Q: The target is an alanine acetyltransferase from Ktedonobacterales: MIRGEKIYLRPLKRIDVAYLQKYFENPEVMSEFNFFGFHGSEGIEQEFNKNGFISDTYTRLAVVTHSEQIVGMVDYRPVRHGPGQGNIAYFFGIELAKEHRGLGYGTEAHKLLVRYLFATYPIVRIETLTDSENKAEQRTLEKSNFTREGIMRQSQWRKGAWHDMVLYSILRQEQPELG

The starting design is a 64-residue minibinder: MKFKGSPLKQFAYIYLYGENGLFDEEERAEARERLRELYDYLTKTQGYRFSPEQERFIERFLSS

Predicted structure:
Amino acid sequence: MIRGEKIYLRPLKRIDVAYLQKYFENPEVMSEFNFFGFHGSEGIEQEFNKNGFISDTYTRLAVVTHSEQIVGMVDYRPVRHGPGQGNIAYFFGIELAKEHRGLGYGTEAHKLLVRYLFATYPIVRIETLTDSENKAEQRTLEKSNFTREGIMRQSQWRKGAWHDMVLYSILRQEQPELG
Amino acid sequence: MKFKGSPLKQFAYIYLYGENGLFDEEERAEARERLRELYDYLTKTQGYRFSPEQERFIERFLSS
Repeated sequence: MIRGEKIYLRPLKRIDVAYLQKYFENPEVMSEFNFFGFHGSEGIEQEFNKNGFISDTYTRLAVVTHSEQIVGMVDYRPVRHGPGQGNIAYFFGIELAKEHRGLGYGTEAHKLLVRYLFATYPIVRIETLTDSENKAEQRTLEKSNFTREGIMRQSQWRKGAWHDMVLYSILRQEQPELG
Repeated sequence: MKFKGSPLKQFAYIYLYGENGLFDEEERAEARERLRELYDYLTKTQGYRFSPEQERFIERFLSS
């Protein structure tokens, strides 16, 4: 069960796709740390129809309150650090809508996603990147038992410039208490 | 068709949709049959071990 006290994680529904198309393709409402430019909206519905955003290369889940209000999204994908299946970790991203930040949803979403990934996949490491200037996400990761590993200099192209990203990870044995 | 890709991705799809009641009746019947095949393959052939929470889901989903 991917349910917490405040939110739960679930697959996108068709109604969520229309909402998210407006949200993620509008530069005025997207987080400055997650806007990568305009991508066109026609592919989003086609990808939803194909696999519901659940695939071997990329998965997206909605972050939802218990009253069914969508407040954000998570995504995850495998990353390879060496040959073979034993050298796979999982990488994730989380974005909350601006009006839903500062309410503990991000911290809970991080914990739920980590628990789900370790339960589902035979991996020992989960990792993420956040902008070196995104202090709020850095604090959330540290409160969620993630370890800061370093700065990946000029590793992400966004809004016409290269950005320094901070690498965070959590190992299977480091999972936070799940209650 | 819906159940393409790796065995664990197919399990994840069934688990995520099933735990959230997102299958219609026809889809659920297909997912049940596919989950039965996946469970046998993963546990008997690959030695995979599901978490206790996931085992409870599998038991409920296959028996209902």

Where does it sit?

A: Its first helix lies across a largely nonpolar patch that includes target P11, I54, L61 and Y116. Its third helix and a nearby loop meet target M1, A119 and T120. Every structure and binding verdict here comes from computation, not experiment.

Q: Binder L16 nestles against target P11, I54, L61 and Y116. In your opinion, does L16M push affinity up or down?

A: Far down, in the prediction. No reliable pose emerges. The longer, more flexible methionine may fit this patch poorly.

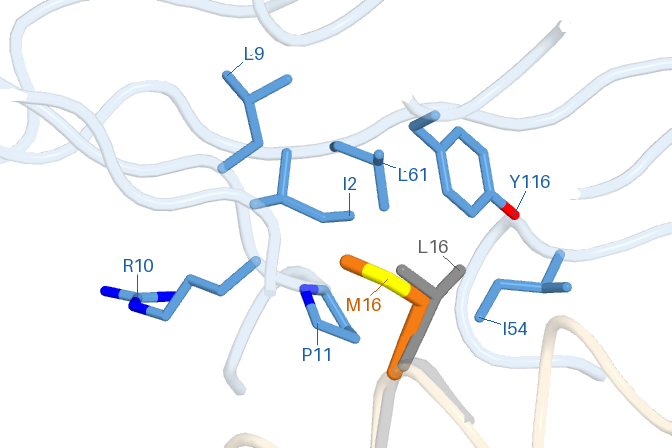
L16M overlaid on the reference pose near target P11, I54, L61 and Y116, with the old side chain gray, the new one orange and target residues blue. Each close-up shows one of several predicted models, with close polar atoms joined by dashes; the text goes by what most predictions agree on, which may be fewer bonds.

Q: Binder Y17 rests on target P11 and I54. Any binding benefit from Y17W?

A: None. It's a large predicted liability. The binder's placement becomes uncertain, perhaps because the double ring is too bulky here.

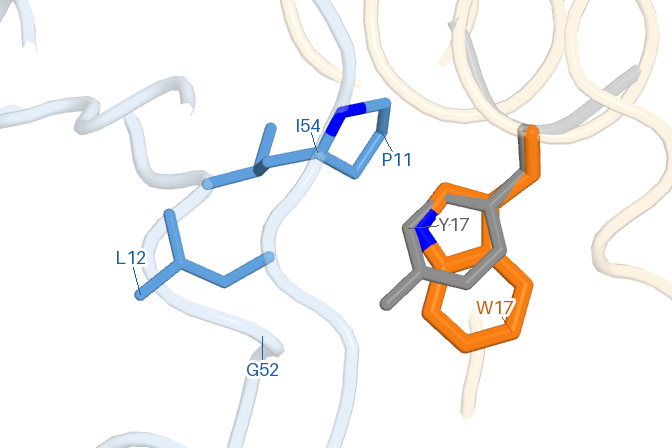
Y17W overlaid on the reference pose, beside target P11 and I54.

Q: Back at the leucine touching target P11, I54, L61 and Y116, would L16F disrupt binding?

A: Yes, predicted binding is badly disrupted, with no convincing pose. Phenylalanine is hydrophobic too, but its rigid ring probably needs more room.

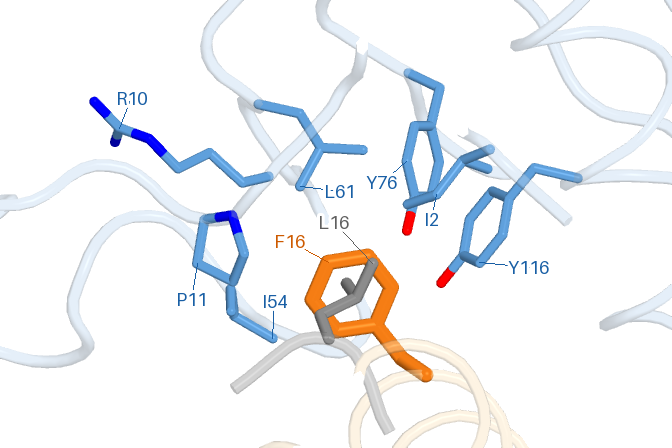
L16F among target P11, I54, L61 and Y116.

Q: Binder K9 lies against target I54, S55 and D56. Is K9V worse at binding than the reference, our best design so far?

A: No, it's predicted to be better, and becomes the reference. Valine touches the same residues, though binder L16 loses contact with target I54. A compact nonpolar group may cover this spot at less cost than a flexible, charged lysine.

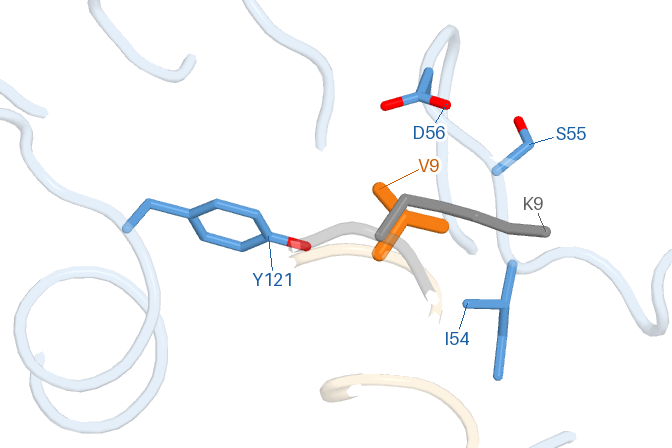
K9V beside target I54, S55 and D56.

Q: Binder S51, in a loop, only grazes target M1 and A119. Does S51D move affinity up or down?

A: Up, as modelled, so it joins K9V in the reference. Aspartate settles against both residues, and binder E53 gains a salt bridge to target R115. Closer packing and extra negative charge near that arginine may both help.

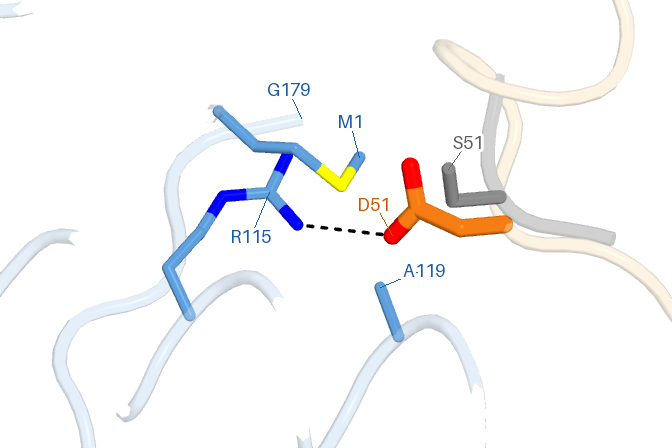
S51D with target M1, R115 and A119.

Q: Binder F11, on the first helix, just brushes target T120. Any benefit from F11Y?

A: None. It's a predicted liability. Tyrosine hardly reaches T120 either, while binder D51 loses target M1 and binder E53 loses its salt bridge. The local contacts don't explain why.

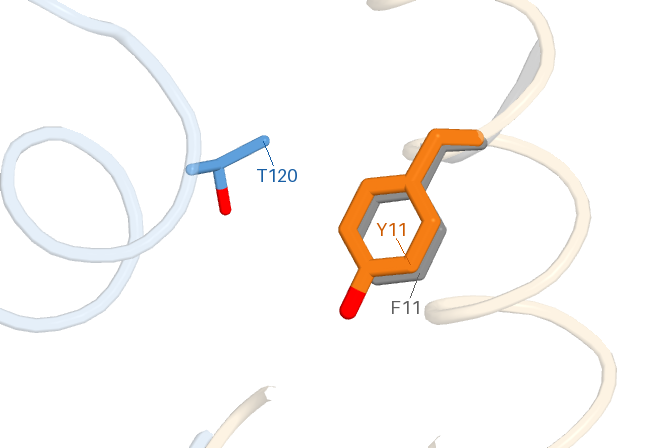
F11Y near target T120.

Q: Binder L16 now contacts target I2, P11, L61 and Y116. Would L16V disrupt binding?

A: Yes, severely, according to the prediction, which finds no dependable pose. Valine is probably too short to fill the space. Together with methionine and phenylalanine, this suggests leucine's particular shape matters.

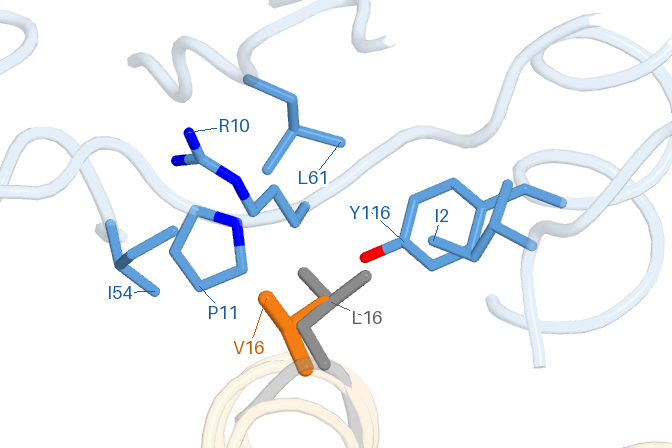
L16V among target I2, P11, L61 and Y116.

Q: Binder Q54, on the third helix, touches target M1 and A119 and hydrogen-bonds to T120. Is Q54E worse than the reference?

A: Yes, far worse in predicted binding, and the pose is uncertain. Glutamate has a similar shape, but cannot donate a hydrogen bond and may bury an unpaired charge.

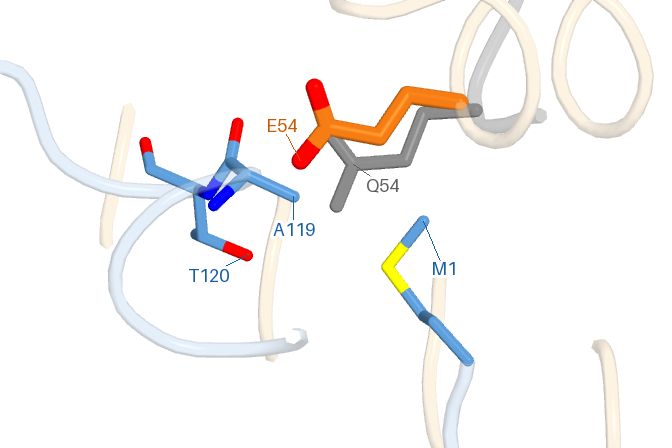
Q54E overlaid on the reference pose, near target M1, A119 and T120.

Q: Binder Y15, on the first helix, leans on target M1, I2 and Y116. Does Y15K send affinity up or down?

A: Sharply down, as computed. No trustworthy complex emerges. Lysine likely makes a poor substitute for a broad ring against these largely nonpolar neighbors.

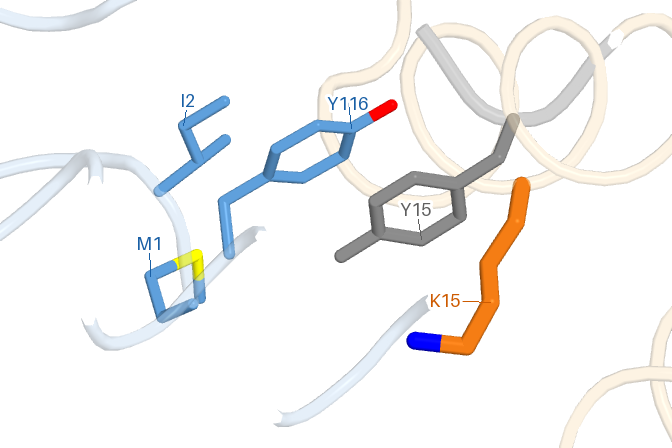
Y15K beside target M1, I2 and Y116.

Q: Returning to the glutamine that meets target M1, A119 and T120, any benefit from Q54Y?

A: No benefit and no harm predicted, so the reference keeps Q54. Tyrosine contacts all those residues and still hydrogen-bonds to T120, which may be why it's tolerated. Elsewhere, binder Y15 loses target Y116, and binder N20 loses a hydrogen bond to the backbone of target L9.

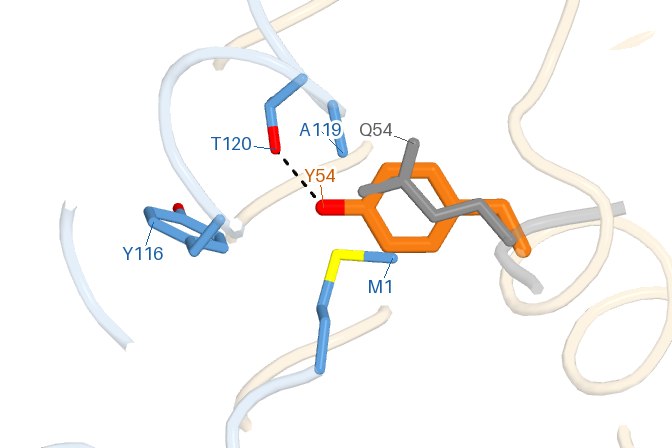
Q54Y with target M1, A119 and T120.

Q: Would Y17G, removing the binder's ring from target P11 and I54, disrupt binding?

A: Yes, modelled binding weakens. Glycine scarcely reaches P11, although binder N20 picks up target Y8. The lost packing is a likely cause, and glycine may also loosen the helix.

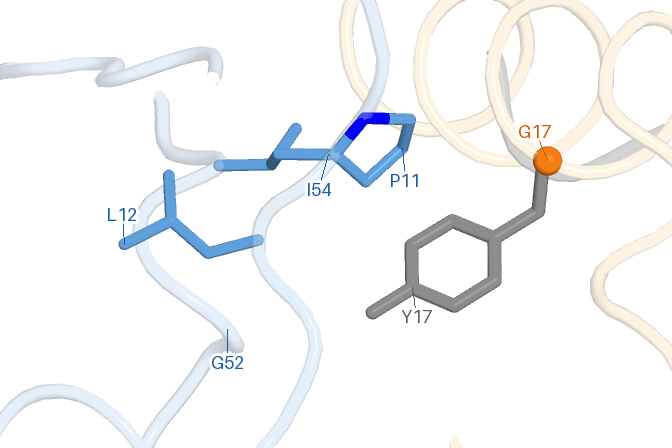
Y17G beside target P11 and I54.

Q: Binder D51 sits against target M1 and A119. Is D51T worse than the reference?

A: Yes, it's expected to bind less well. Threonine keeps only A119. Binder Q54 gains a hydrogen bond to that residue's backbone, while binder N20 loses its bond to target L9. Losing the charge and the M1 contact may be responsible.

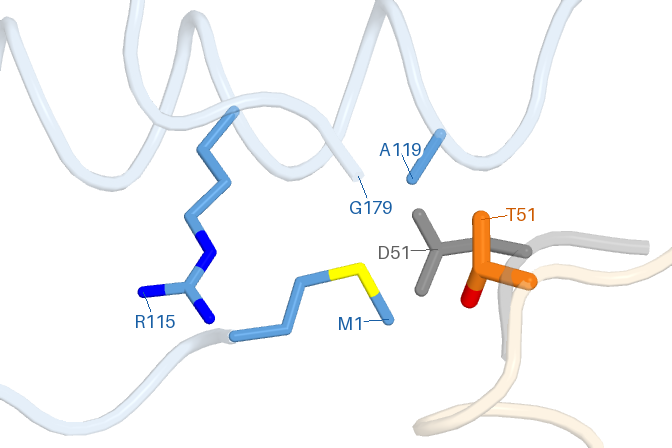
D51T with target M1, R115 and A119.

Q: Q54A removes the binder's amide beside target M1, A119 and T120. Does affinity go up or down?

A: Down, by prediction. Alanine merely skims A119. Binder Y15 and L16 lose target I2, and binder Y48 loses its hydrogen bond to the A119 backbone. New contacts from binder F11, E19 and Y48 to target T120, I2 and P122, respectively, apparently cannot offset these losses and the missing bond to T120.

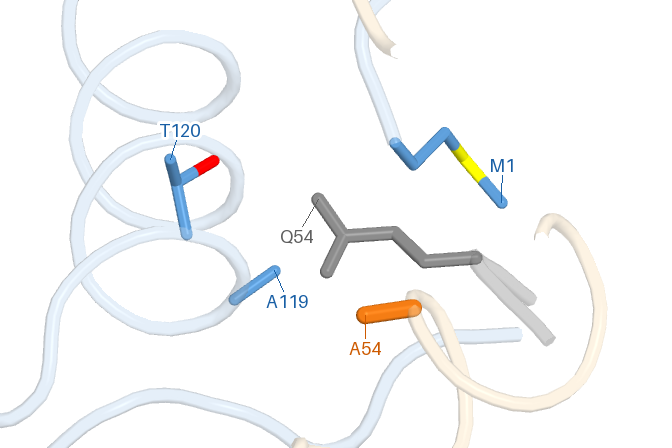
Q54A near target M1, A119 and T120.

Q: Binder A12, on the first helix, lightly touches target Y116, T120 and Y121. Any benefit from A12F?

A: None. It's a major predicted liability, leaving no credible pose. Alanine's light contacts probably reflect a gap too narrow for a ring.

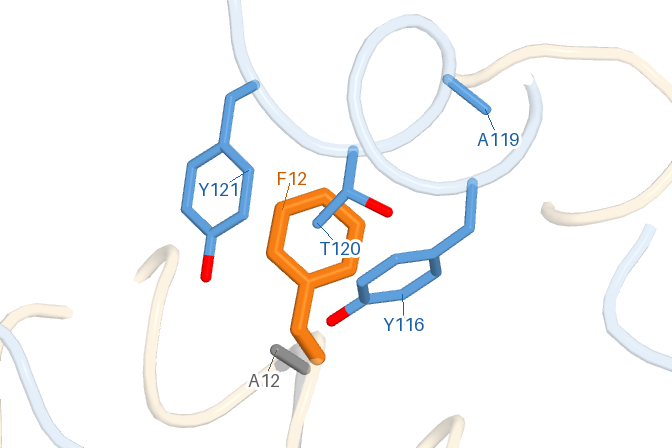
A12F overlaid on the reference pose, near target Y116, T120 and Y121.

Q: Would D51Q, replacing the aspartate against target M1 and A119, disrupt binding?

A: Yes, computed binding falls. Glutamine retains only A119, and binder E53 loses its salt bridge, though binder Q54 gains a hydrogen bond to the A119 backbone. Serine, threonine and glutamine all lack aspartate's charge and close M1 contact, so either feature could matter.

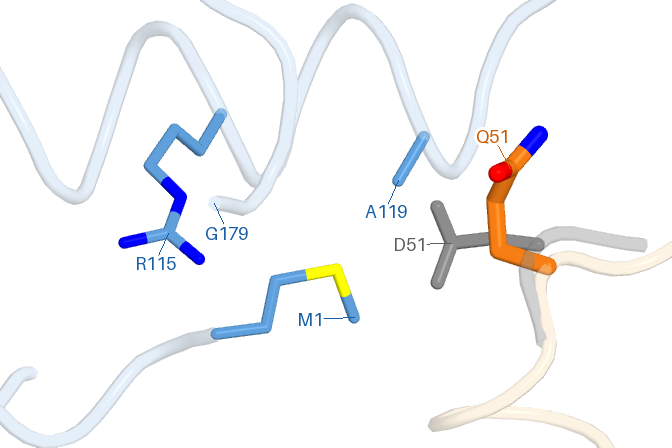
D51Q with target M1, R115 and A119.

Q: Which design comes out best overall?

A: K9V/S51D, which has a confidently modelled interface and is predicted to bind far better than the start: MKFKGSPLVQFAYIYLYGENGLFDEEERAEARERLRELYDYLTKTQGYRFDPEQERFIERFLSS

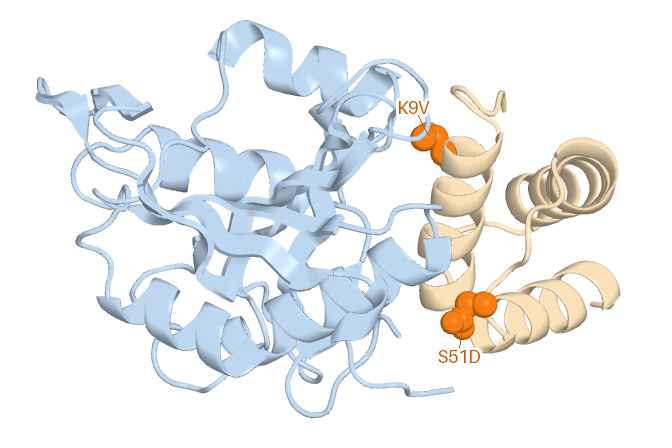
The final complex, with the target pale blue, the binder pale orange and the K9V/S51D side chains as orange spheres.

Q: What does this target want from a binder?

A: The predictions favor a closely fitted, nonpolar face on the first helix. That means leucine at 16 against target I2, P11, L61 and Y116, flanked by tyrosines at 15 and 17, with small alanine at 12 and compact valine at 9.

Around target M1, R115, A119 and T120, they favor aspartate at binder position 51, alongside the salt-bridging E53, and a neutral hydrogen-bonding side chain at 54, either glutamine or tyrosine. Binder S6, L8 and Y48 also make contacts, though their importance, like that of E53, is untested.

They argue against extra bulk at 12 or 17, reshaping 16, lysine at 15, glutamate at 54, a hydroxyl on F11, and trimming away the side chain at 17 or 54.